Side chains at the interface of a nanobody and ATP synthase subunit delta

The target is ATP synthase subunit delta from Clostridia: MSNRSLARRYAQALFLSSQEKDMLNEVEAELKMVVKTIEDSEQLAAIINRDVISPDEKKALLVKVFDGKISSQTMNFIKLVLDKRREKYLQEMLVEYTILANTARNMLEAEVRTAAELSPRQEEQLKKSLSDFTGKEVLLKIELDPSLLGGVVIRIGDKVYDGSARQQLQSLKKRLESVHFEGDRGEIAT

The starting binder is a nanobody: QVQLQESGGGLVQPGGSLRLSCAASGDVLEILDMGWYRQAPGHQRELVAVKLSEEVIYYTESVKGRFTISRDNARKMVYLQMNSLKPEDTAVYYCNALLEIRRGGRPEEEDYWGQGTQVTVSS

This is the structural model for those sequences.
């Protein structure tokens, strides 16, 4: 019935393009505005949904309505959708884009270099502790590095935590469990 | 009877190349847009490449510059050229496309998935 795979392909294309330009949130808000504006205007909806009106005419109208209100990223996507005659799937594209953007915002990659393999239990405990610390779903990217002479190195974004994984996680938990503490730069105090 | 079928997978050494093909068979008028996806054991299916037009093509970051998606509408084929292959490219690769088909004498558009082809890059 619905062309969810079609809408998802367009949303994935938009997501990848927006992620490259660090515009995930801006594009989401702009696409929401475009979809809502079309839905709320009987006049605009009637024009956009008519097959006899050319893509060029529809694009000219949308430029008049949205120029200066949305980024070129969002405008170029809408133009593509009109050129391909996919405008009836715009709401589904927004739904799929929102799923992708929510996933990206809620995930954080932690790079873990360790001298010895972690057991499945140790991996789950590390993931849990880092998730509690960051407030996000943490993906572990584990690399075995025998040159570390013991211990573990954990990188989250630009911050690096070097030392024993057990001690580092315990220190991180203690800092996070403290109410009203000053050190929010991610340094580990033991 | 309309279907997509991938071929061209196999075992290859790191740094090698493979070309995946995806044939649209049955009463197919045109391949309208397409994508390649992959799934490694224990992972969710992920996007590899999407082609919405001759000018609108995107790749996931890990394959940029190494993989190329293309289409031949005369032959009803979708391709994925994979160069500089790495062990992390090991997965089942799936073709997905919007096809213009003939049903009951009139054209319709439907989305199809292939059954997948295994690509294994030995380490």
């Amino acid at each position: 019935m619905s062309n969810r795979s079609l809408a998802r392909r367009y949303a994935q294309a938009l997501f990848l393009s927006s992620q490259e330009k660090d515009m995930l949130n801006e594009v989401e808000a702009e696409l929401k505005m475009v979809v809502k504006t079309i839905e709320d205007s009987e006049q605009l909806a009637a024009i956009i949904n008519r097959d006899v009106i050319s893509p060029d005419e529809k694009k000219a109208l949308l430029v008049k309505v949205f120029d200066g209100k949305i980024s070129s990223q969002t405008m170029n996507f809408i133009k593509l959708v009109l050129d391909k005659r996919r405008e009836k799937y715009l709401q589904e594209m927004l739904v799929e884009y929102t799923i992708l953007a929510n996933t990206a915002r809620n995930m954080l990659e932690a790079e873990v270099r360790t001298a010895a393999e972690l057991s499945p239990r140790q991996e789950e405990q590390l993931k849990k502790s880092l998730s509690d610390f960051t407030g996000k779903e943490v993906l572990l990217k584990i690399e075995l590095d025998p040159s570390l002479l013991g211990g573990v190195v954990i990188r989250i974004g630009d911050k690096v935590y070097d030392g024993s994984a057990r001690q580092q996680l315990q220190s991180l938990k203690k800092r996070l469990e403290s109410v009203h503490f000053e050190g929010d730069r991610g340094e580990i105090a033991t | 009877q309309v279907q997509l079928q991938e071929s061209g997978g196999g075992l290859v050494q790191p740094g090698g190349s493979l070309r995946l093909s995806c044939a649209a068979s049955g009463d197919v008028l045109e391949i309208l847009d397409m994508g390649w996806y992959r799934q490694a054991p224990g992972h969710q299916r992920e996007l590899v490449a999407v082609k919405l037009s001759e000018e609108v093509i995107y790749y996931t970051e890990s394959v940029k510059g190494r993989f190329t998606i293309s289409r031949d509408n005369a032959r009803k084929m979708v391709y994925l050229q994979m160069n500089s292959l790495k062990p992390e490219d090991t997965a089942v690769y799936y073709c997905n496309a919007l096809l213009e088909i003939r049903r009951g004498g009139r054209p319709e558009e439907e989305d199809y998935w292939g059954q997948g082809t295994q690509v294994t890059v030995s380490s």

The site is helical. On the target, Leu6, Tyr10, Ala13, Leu16 and Leu80 offer nonpolar surface, while Arg9, Lys84 and Arg86 carry positive charge. The nanobody meets it with all three CDR loops and part of its framework. Numbering runs sequentially along each chain, without an antibody scheme. All structures and binding outcomes here come from computed predictions, not measurements.

The first variant swaps the binder's Asp33 to Gly in CDR1 and Leu52 to Ile in CDR2. Predicted binding drops sharply. Asp33 forms a salt bridge with target Arg9, while Leu52 rests on target Tyr10 and hydrogen bonds through its backbone to Lys84. Glycine removes the charge, and isoleucine moves the branch closer to the backbone. Either could matter, but the variant cannot be placed reliably enough to tell.

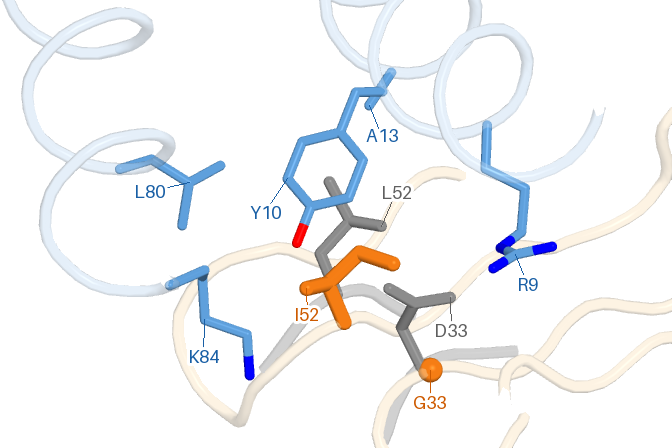
Leu52 to Ile and Asp33 to Gly, laid onto the earlier pose near target Arg9, Tyr10 and Lys84, with old side chains gray, new ones orange and target residues blue. Each close-up shows one of several predicted models, with close polar atoms joined by dashes; the discussion ignores those that don't recur across predictions.

The next variant changes Leu98 to Tyr and Asp111 to Asn, both in CDR3. Against the starting design, it is predicted to bind far more weakly. Leu98 lies against target Leu6, and Asp111 pairs with target Arg9. Asparagine keeps aspartate's shape without its charge, and tyrosine needs more room than leucine. With no dependable pose, both remain possible causes.

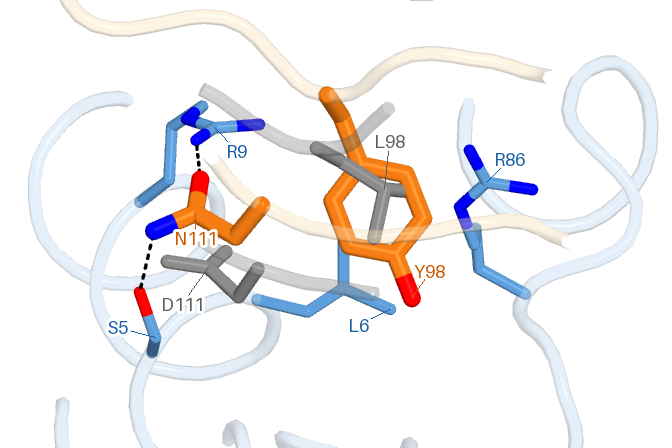
Leu98 to Tyr and Asp111 to Asn beside target Ser5, Leu6, Arg9 and Arg86.

With Tyr59 to Leu in CDR2 and Asp111 to Ile, the predicted complex is much looser. Tyr59 only grazes target Leu16, so the likelier cost is replacing a partner of Arg9 with a hydrocarbon. That is an inference, since the variant's placement is uncertain.

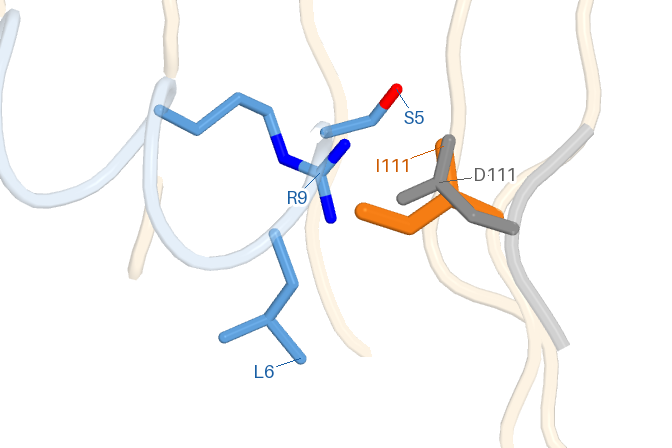
Asp111 to Ile, laid onto the earlier pose near target Ser5, Leu6 and Arg9.

A variant carrying Asp33 to Glu, Leu52 to Arg, Ser53 to Ile and Tyr58 to Ile is expected to show far weaker binding. No trustworthy pose emerges. Arginine at 52 would bring positive charge near the target's Arg9 and Lys84, and isoleucine at 58 gives up the ring that covers target Ala13, Leu16 and Ser17. Ser53 has no stable contact to lose. The effects cannot be separated.

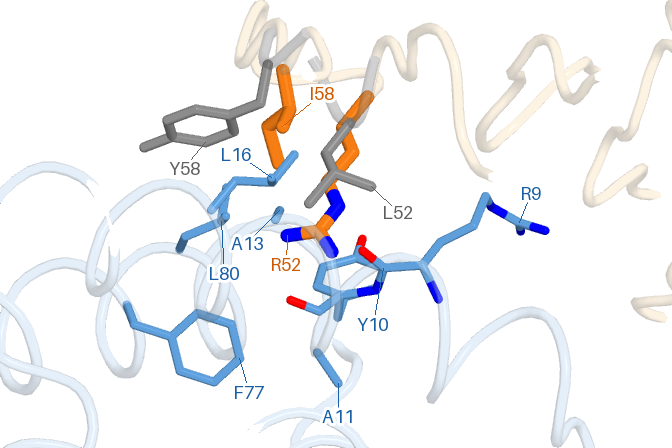
Leu52 to Arg and Tyr58 to Ile, laid onto the earlier pose near target Arg9, Tyr10, Ala13 and Leu16.

In the variant with Val56 to Asn in CDR2 and Glu109 to Asp in CDR3, the predicted bond with the target is stronger. Asn56 sits against target Leu80 as valine did, while the shorter Asp109 gives up a salt bridge and only brushes target Arg86. The gains appear in CDR1: Asp33 now pairs with Arg86 and leans on target Tyr10, and the backbone of Leu32 hydrogen bonds to target Lys84. Perhaps the shorter acid lets Arg86 turn toward Asp33. Both swaps carry forward in the best design so far.

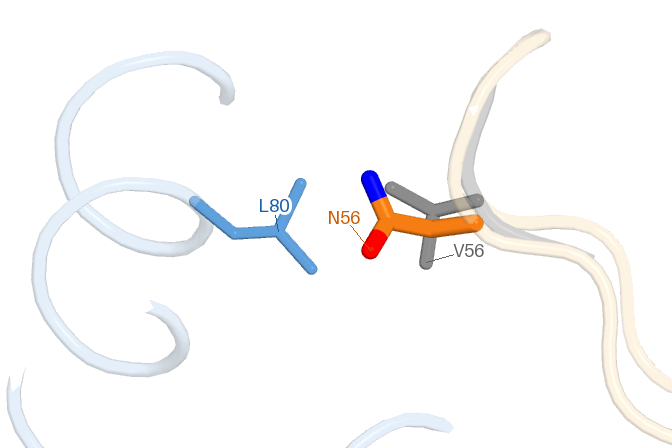
Val56 to Asn beside target Leu80.

Given Met34 to Ala, Asn56 to Val, Tyr58 to Asn and Leu98 to Asn, predicted binding stays about level. Position 34 still hardly reaches target Arg9, and 56 still meets Leu80. Asn58 keeps target Ala13 and Leu16 but loses Ser17. Asn98 turns simple contact with target Arg86 into a hydrogen bond. The binder's Asp111 gains contacts with target Ser5 and Leu6, while its Trp113 loses a hydrogen bond to Ser5. Gains and losses may cancel, and the swaps are not kept.

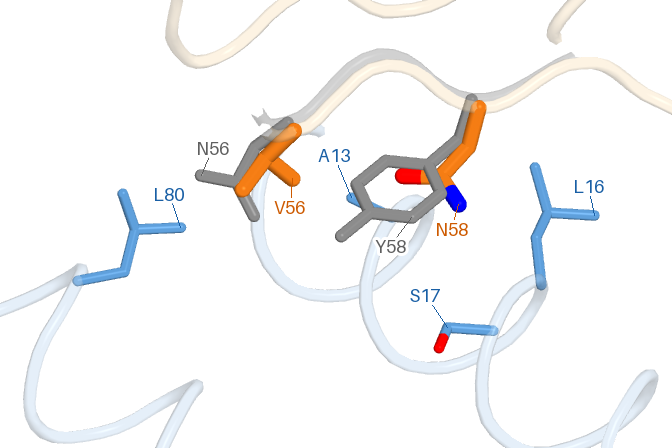
Tyr58 to Asn and Asn56 to Val beside target Ala13, Leu16, Ser17 and Leu80.

Now take Ser53 to Gly, Tyr58 to Asp, Glu110 to Tyr and Asp111 to Trp. This variant is predicted to bind much more weakly than the best design so far. It has no reliable pose, and positions 53 and 110 had little or no contact to lose. The more plausible costs are a bulky ring replacing the partner of target Arg9, and a charge at 58 facing the nonpolar Ala13 and Leu16.

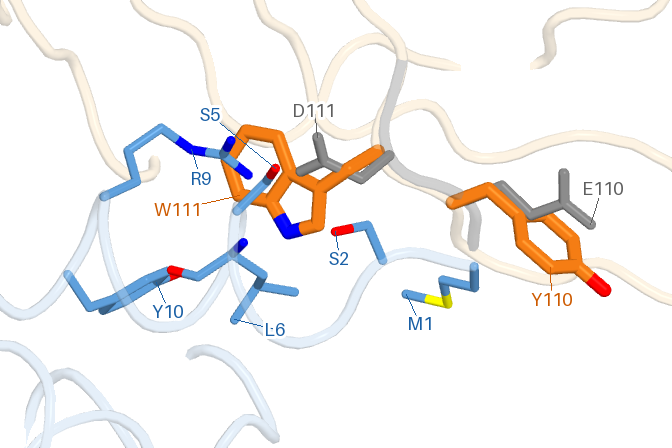
Asp111 to Trp and Glu110 to Tyr, laid onto the earlier pose near target Ser5, Leu6, Arg9 and Tyr10.

The complex formed with Tyr58 to Gln and Leu98 to Asn is predicted to be tighter. Glutamine, longer than asparagine, preserves tyrosine's contacts with target Ala13, Leu16 and Ser17. Asn98 stays against target Leu6 and again hydrogen bonds to Arg86, as an amide oxygen can and leucine cannot. Asp111 again picks up target Ser5 and Leu6. These recurring contacts suggest that Asn98 helps seat CDR3, although it is never tested alone. Both swaps join the best design so far.

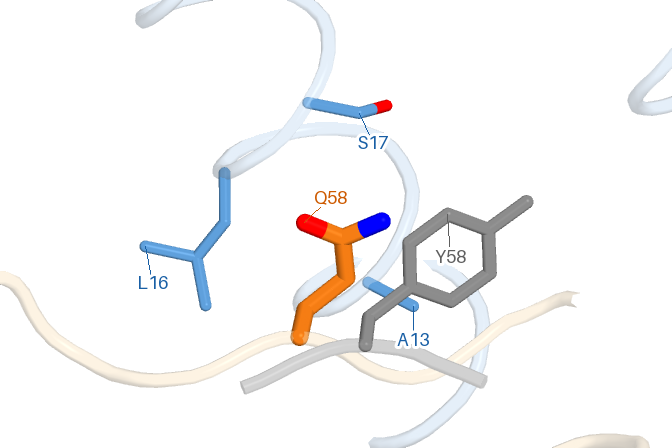
Tyr58 to Gln beside target Ala13, Leu16 and Ser17.

The variant with Val50 to Gly, Leu52 to Tyr, Ser53 to Lys and Ala97 to Ser will presumably bind far more weakly. Val50 covers target Arg9 and Ala13, and Leu52 by now fits among target Tyr10, Ala13 and Leu80. Glycine could leave a gap, tyrosine could crowd its neighbors, and lysine adds positive charge to a positive site. Ala97 merely skims Arg9. The pose is too uncertain to settle the cause.

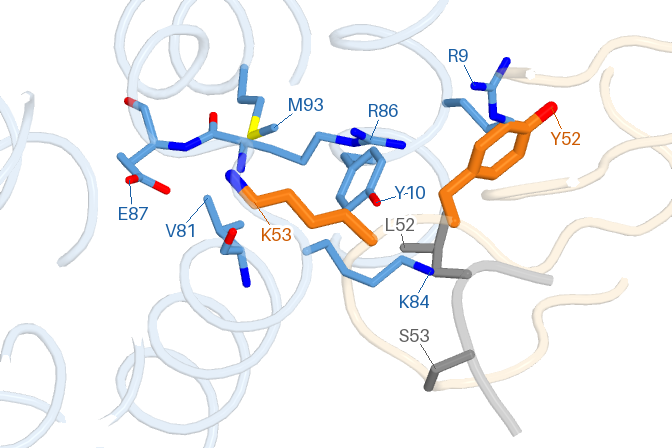
Leu52 to Tyr and Ser53 to Lys, laid onto the earlier pose near target Arg9, Tyr10, Lys84 and Arg86.

With Leu52 to Ile and Ser53 to Gly, the modelled bond is weaker. Ile52 touches target Tyr10, Leu80 and Lys84, but loses Ala13 and the backbone hydrogen bond to Lys84. Position 53 remains marginal. Leucine and isoleucine are isomers, so shape may matter here as much as hydrophobicity, though glycine could also loosen the loop.

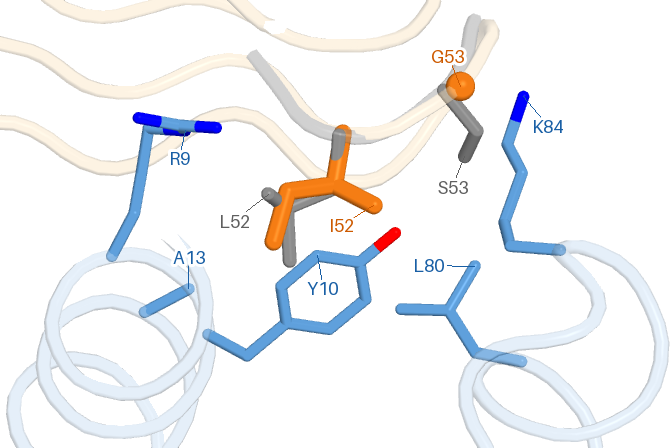
Leu52 to Ile and Ser53 to Gly beside target Tyr10, Ala13, Leu80 and Lys84.

Given Asp33 to Asn and Tyr59 to Leu, predicted binding falls steeply. Asp33 bridges target Arg9 and Arg86 and hydrogen bonds to Tyr10, whereas Asn33 manages only a hydrogen bond to Arg9. The binder's Leu32 and Leu52 lose their backbone bonds to target Lys84, and its Tyr37 no longer packs against Gln12. Position 59 scarcely meets target Leu16 in either form, so the lost charge is the likelier cause.

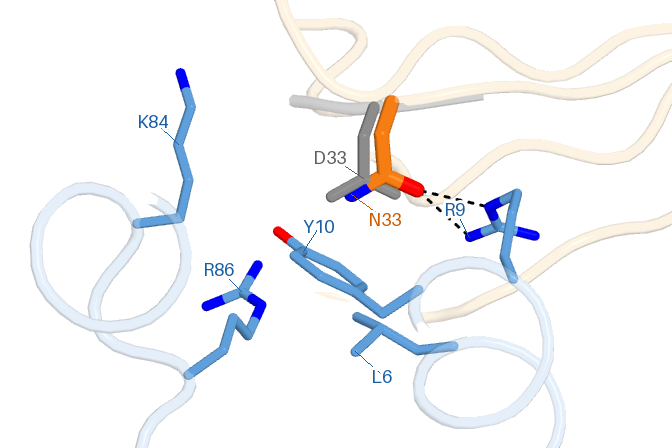
Asp33 to Asn beside target Arg9, Tyr10, Lys84 and Arg86.

Next come Leu32 to Trp, Asn98 to Tyr, Asp109 to Gln and Asp111 to Glu. This variant is predicted to bind far less tightly than the best design so far. Trp32 loses the backbone bond to target Lys84. Tyr98 spreads over target Met1, Leu6 and Arg9 but gives up the hydrogen bond to Arg86. Asp109, which by now forms a salt bridge with Arg86, becomes an amide that can only hydrogen bond to it. Glu111 keeps its bonds to Ser5 and Arg9 but loses the packing on Ser5 and Leu6, and the binder's Asp33 trades Arg9 for Lys84. The larger side chains seem to disturb a closely fitted polar network.

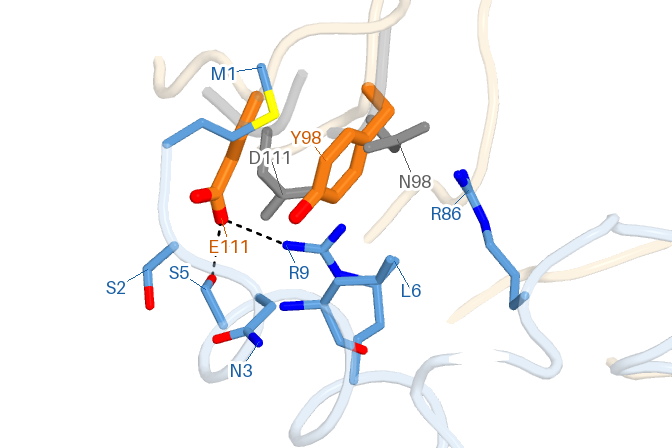
Asn98 to Tyr and Asp111 to Glu beside target Met1, Ser5, Leu6, Arg9 and Arg86.

The complex bearing Leu32 to Arg, Asp33 to Glu, Asn56 to Trp and Gln58 to Phe is predicted to be tighter. Where Asn56 meets only target Leu80, tryptophan also covers Ala13, Leu14, Asn76 and Phe77, a largely nonpolar patch suited to a broad ring. Phe58 keeps target Ala13, Leu16 and Ser17. Glu33 retains Tyr10 and the Arg86 salt bridge, adds Leu6, and exchanges its salt bridge with Arg9 for a hydrogen bond from its own backbone. Arg32 hydrogen bonds to the backbone of target Lys84, though it sits near the like charge of Arg86. Trp56 is an appealing explanation, but no swap is isolated. All four enter the best design so far.

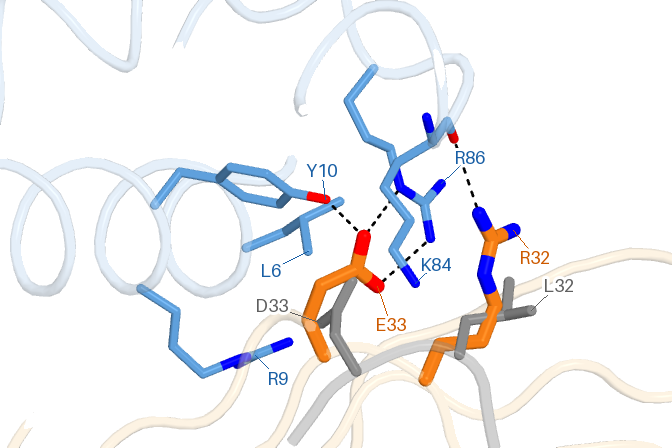
Asp33 to Glu and Leu32 to Arg beside target Leu6, Arg9, Tyr10, Lys84 and Arg86.

The variant with Leu52 to Ala and Asp111 to Leu is expected to show much weaker binding. Leu52 lies among target Arg9, Tyr10, Ala13 and Leu80, and Asp111 holds Ser5, Leu6 and Arg9. After the swaps the nanobody adopts a different pose, with Ala52 on target Arg50 and Leu111 on target Asp51 and Val52. Losing both anchors probably leaves too little to favor the original site.

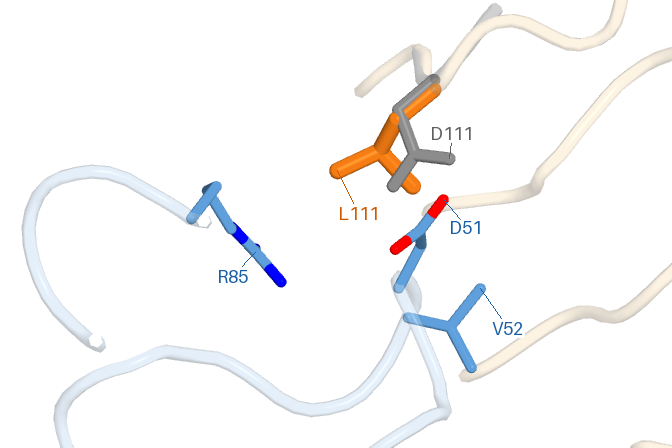
Asp111 to Leu, with the old binder laid onto the new pose, near target Asp51, Val52 and Arg85.

With Arg32 to Leu, Leu52 to Val, Asn98 to Gly and Asp109 to Ser, the predicted bond is far weaker. Leu32 makes only glancing contact with target Lys84 and Arg86. Val52 keeps Tyr10, Leu80 and its backbone bond to Lys84 but falls short of Arg9 and Ala13. Gly98 loses the hydrogen bond to Arg86, and Ser109 offers a hydrogen bond in place of a salt bridge. The binder's Glu33 and Asp111 also lose backbone-mediated bonds to target Arg9 and Leu6, respectively. These losses probably add up.

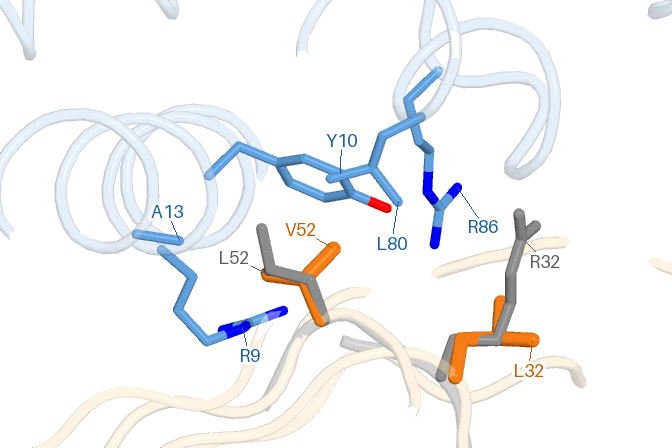
Leu52 to Val and Arg32 to Leu, with the old binder laid onto the new pose, near target Arg9, Tyr10, Ala13, Leu80 and Arg86.

The best design overall carries Leu32 to Arg, Asp33 to Glu, Val56 to Trp, Tyr58 to Phe, Leu98 to Asn and Glu109 to Asp. Its interface is modelled with confidence, and it is predicted to bind far better than the start: QVQLQESGGGLVQPGGSLRLSCAASGDVLEIREMGWYRQAPGHQRELVAVKLSEEWIFYTESVKGRFTISRDNARKMVYLQMNSLKPEDTAVYYCNANLEIRRGGRPEDEDYWGQGTQVTVSS

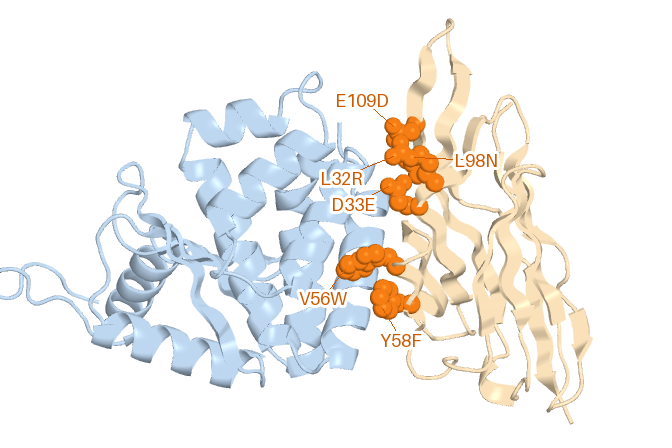
The whole final complex, with the target pale blue, the binder pale orange and the side chains that differ from the start as orange spheres.

The predictions favor a binder that answers the target's Arg9 and Arg86 with acids: aspartate at 111, aspartate or glutamate at 33, and aspartate at 109, supported by asparagine at 98. They favor leucine at 52, against target Tyr10, Ala13 and Leu80, with valine at 50 beside it. Position 56 accommodates tryptophan across the patch around target Phe77 and Leu80, and 58 accepts an aromatic ring or glutamine over Ala13, Leu16 and Ser17. The unchanged framework contributes Tyr37 and Leu47 at target Gln12, and Lys64 at Glu20. They disfavor neutralizing 33, putting tyrosine at 98, and every replacement tried for Leu52 or Asp111, even close relatives. Because the swaps always come in groups, these preferences are inferred from recurring patterns.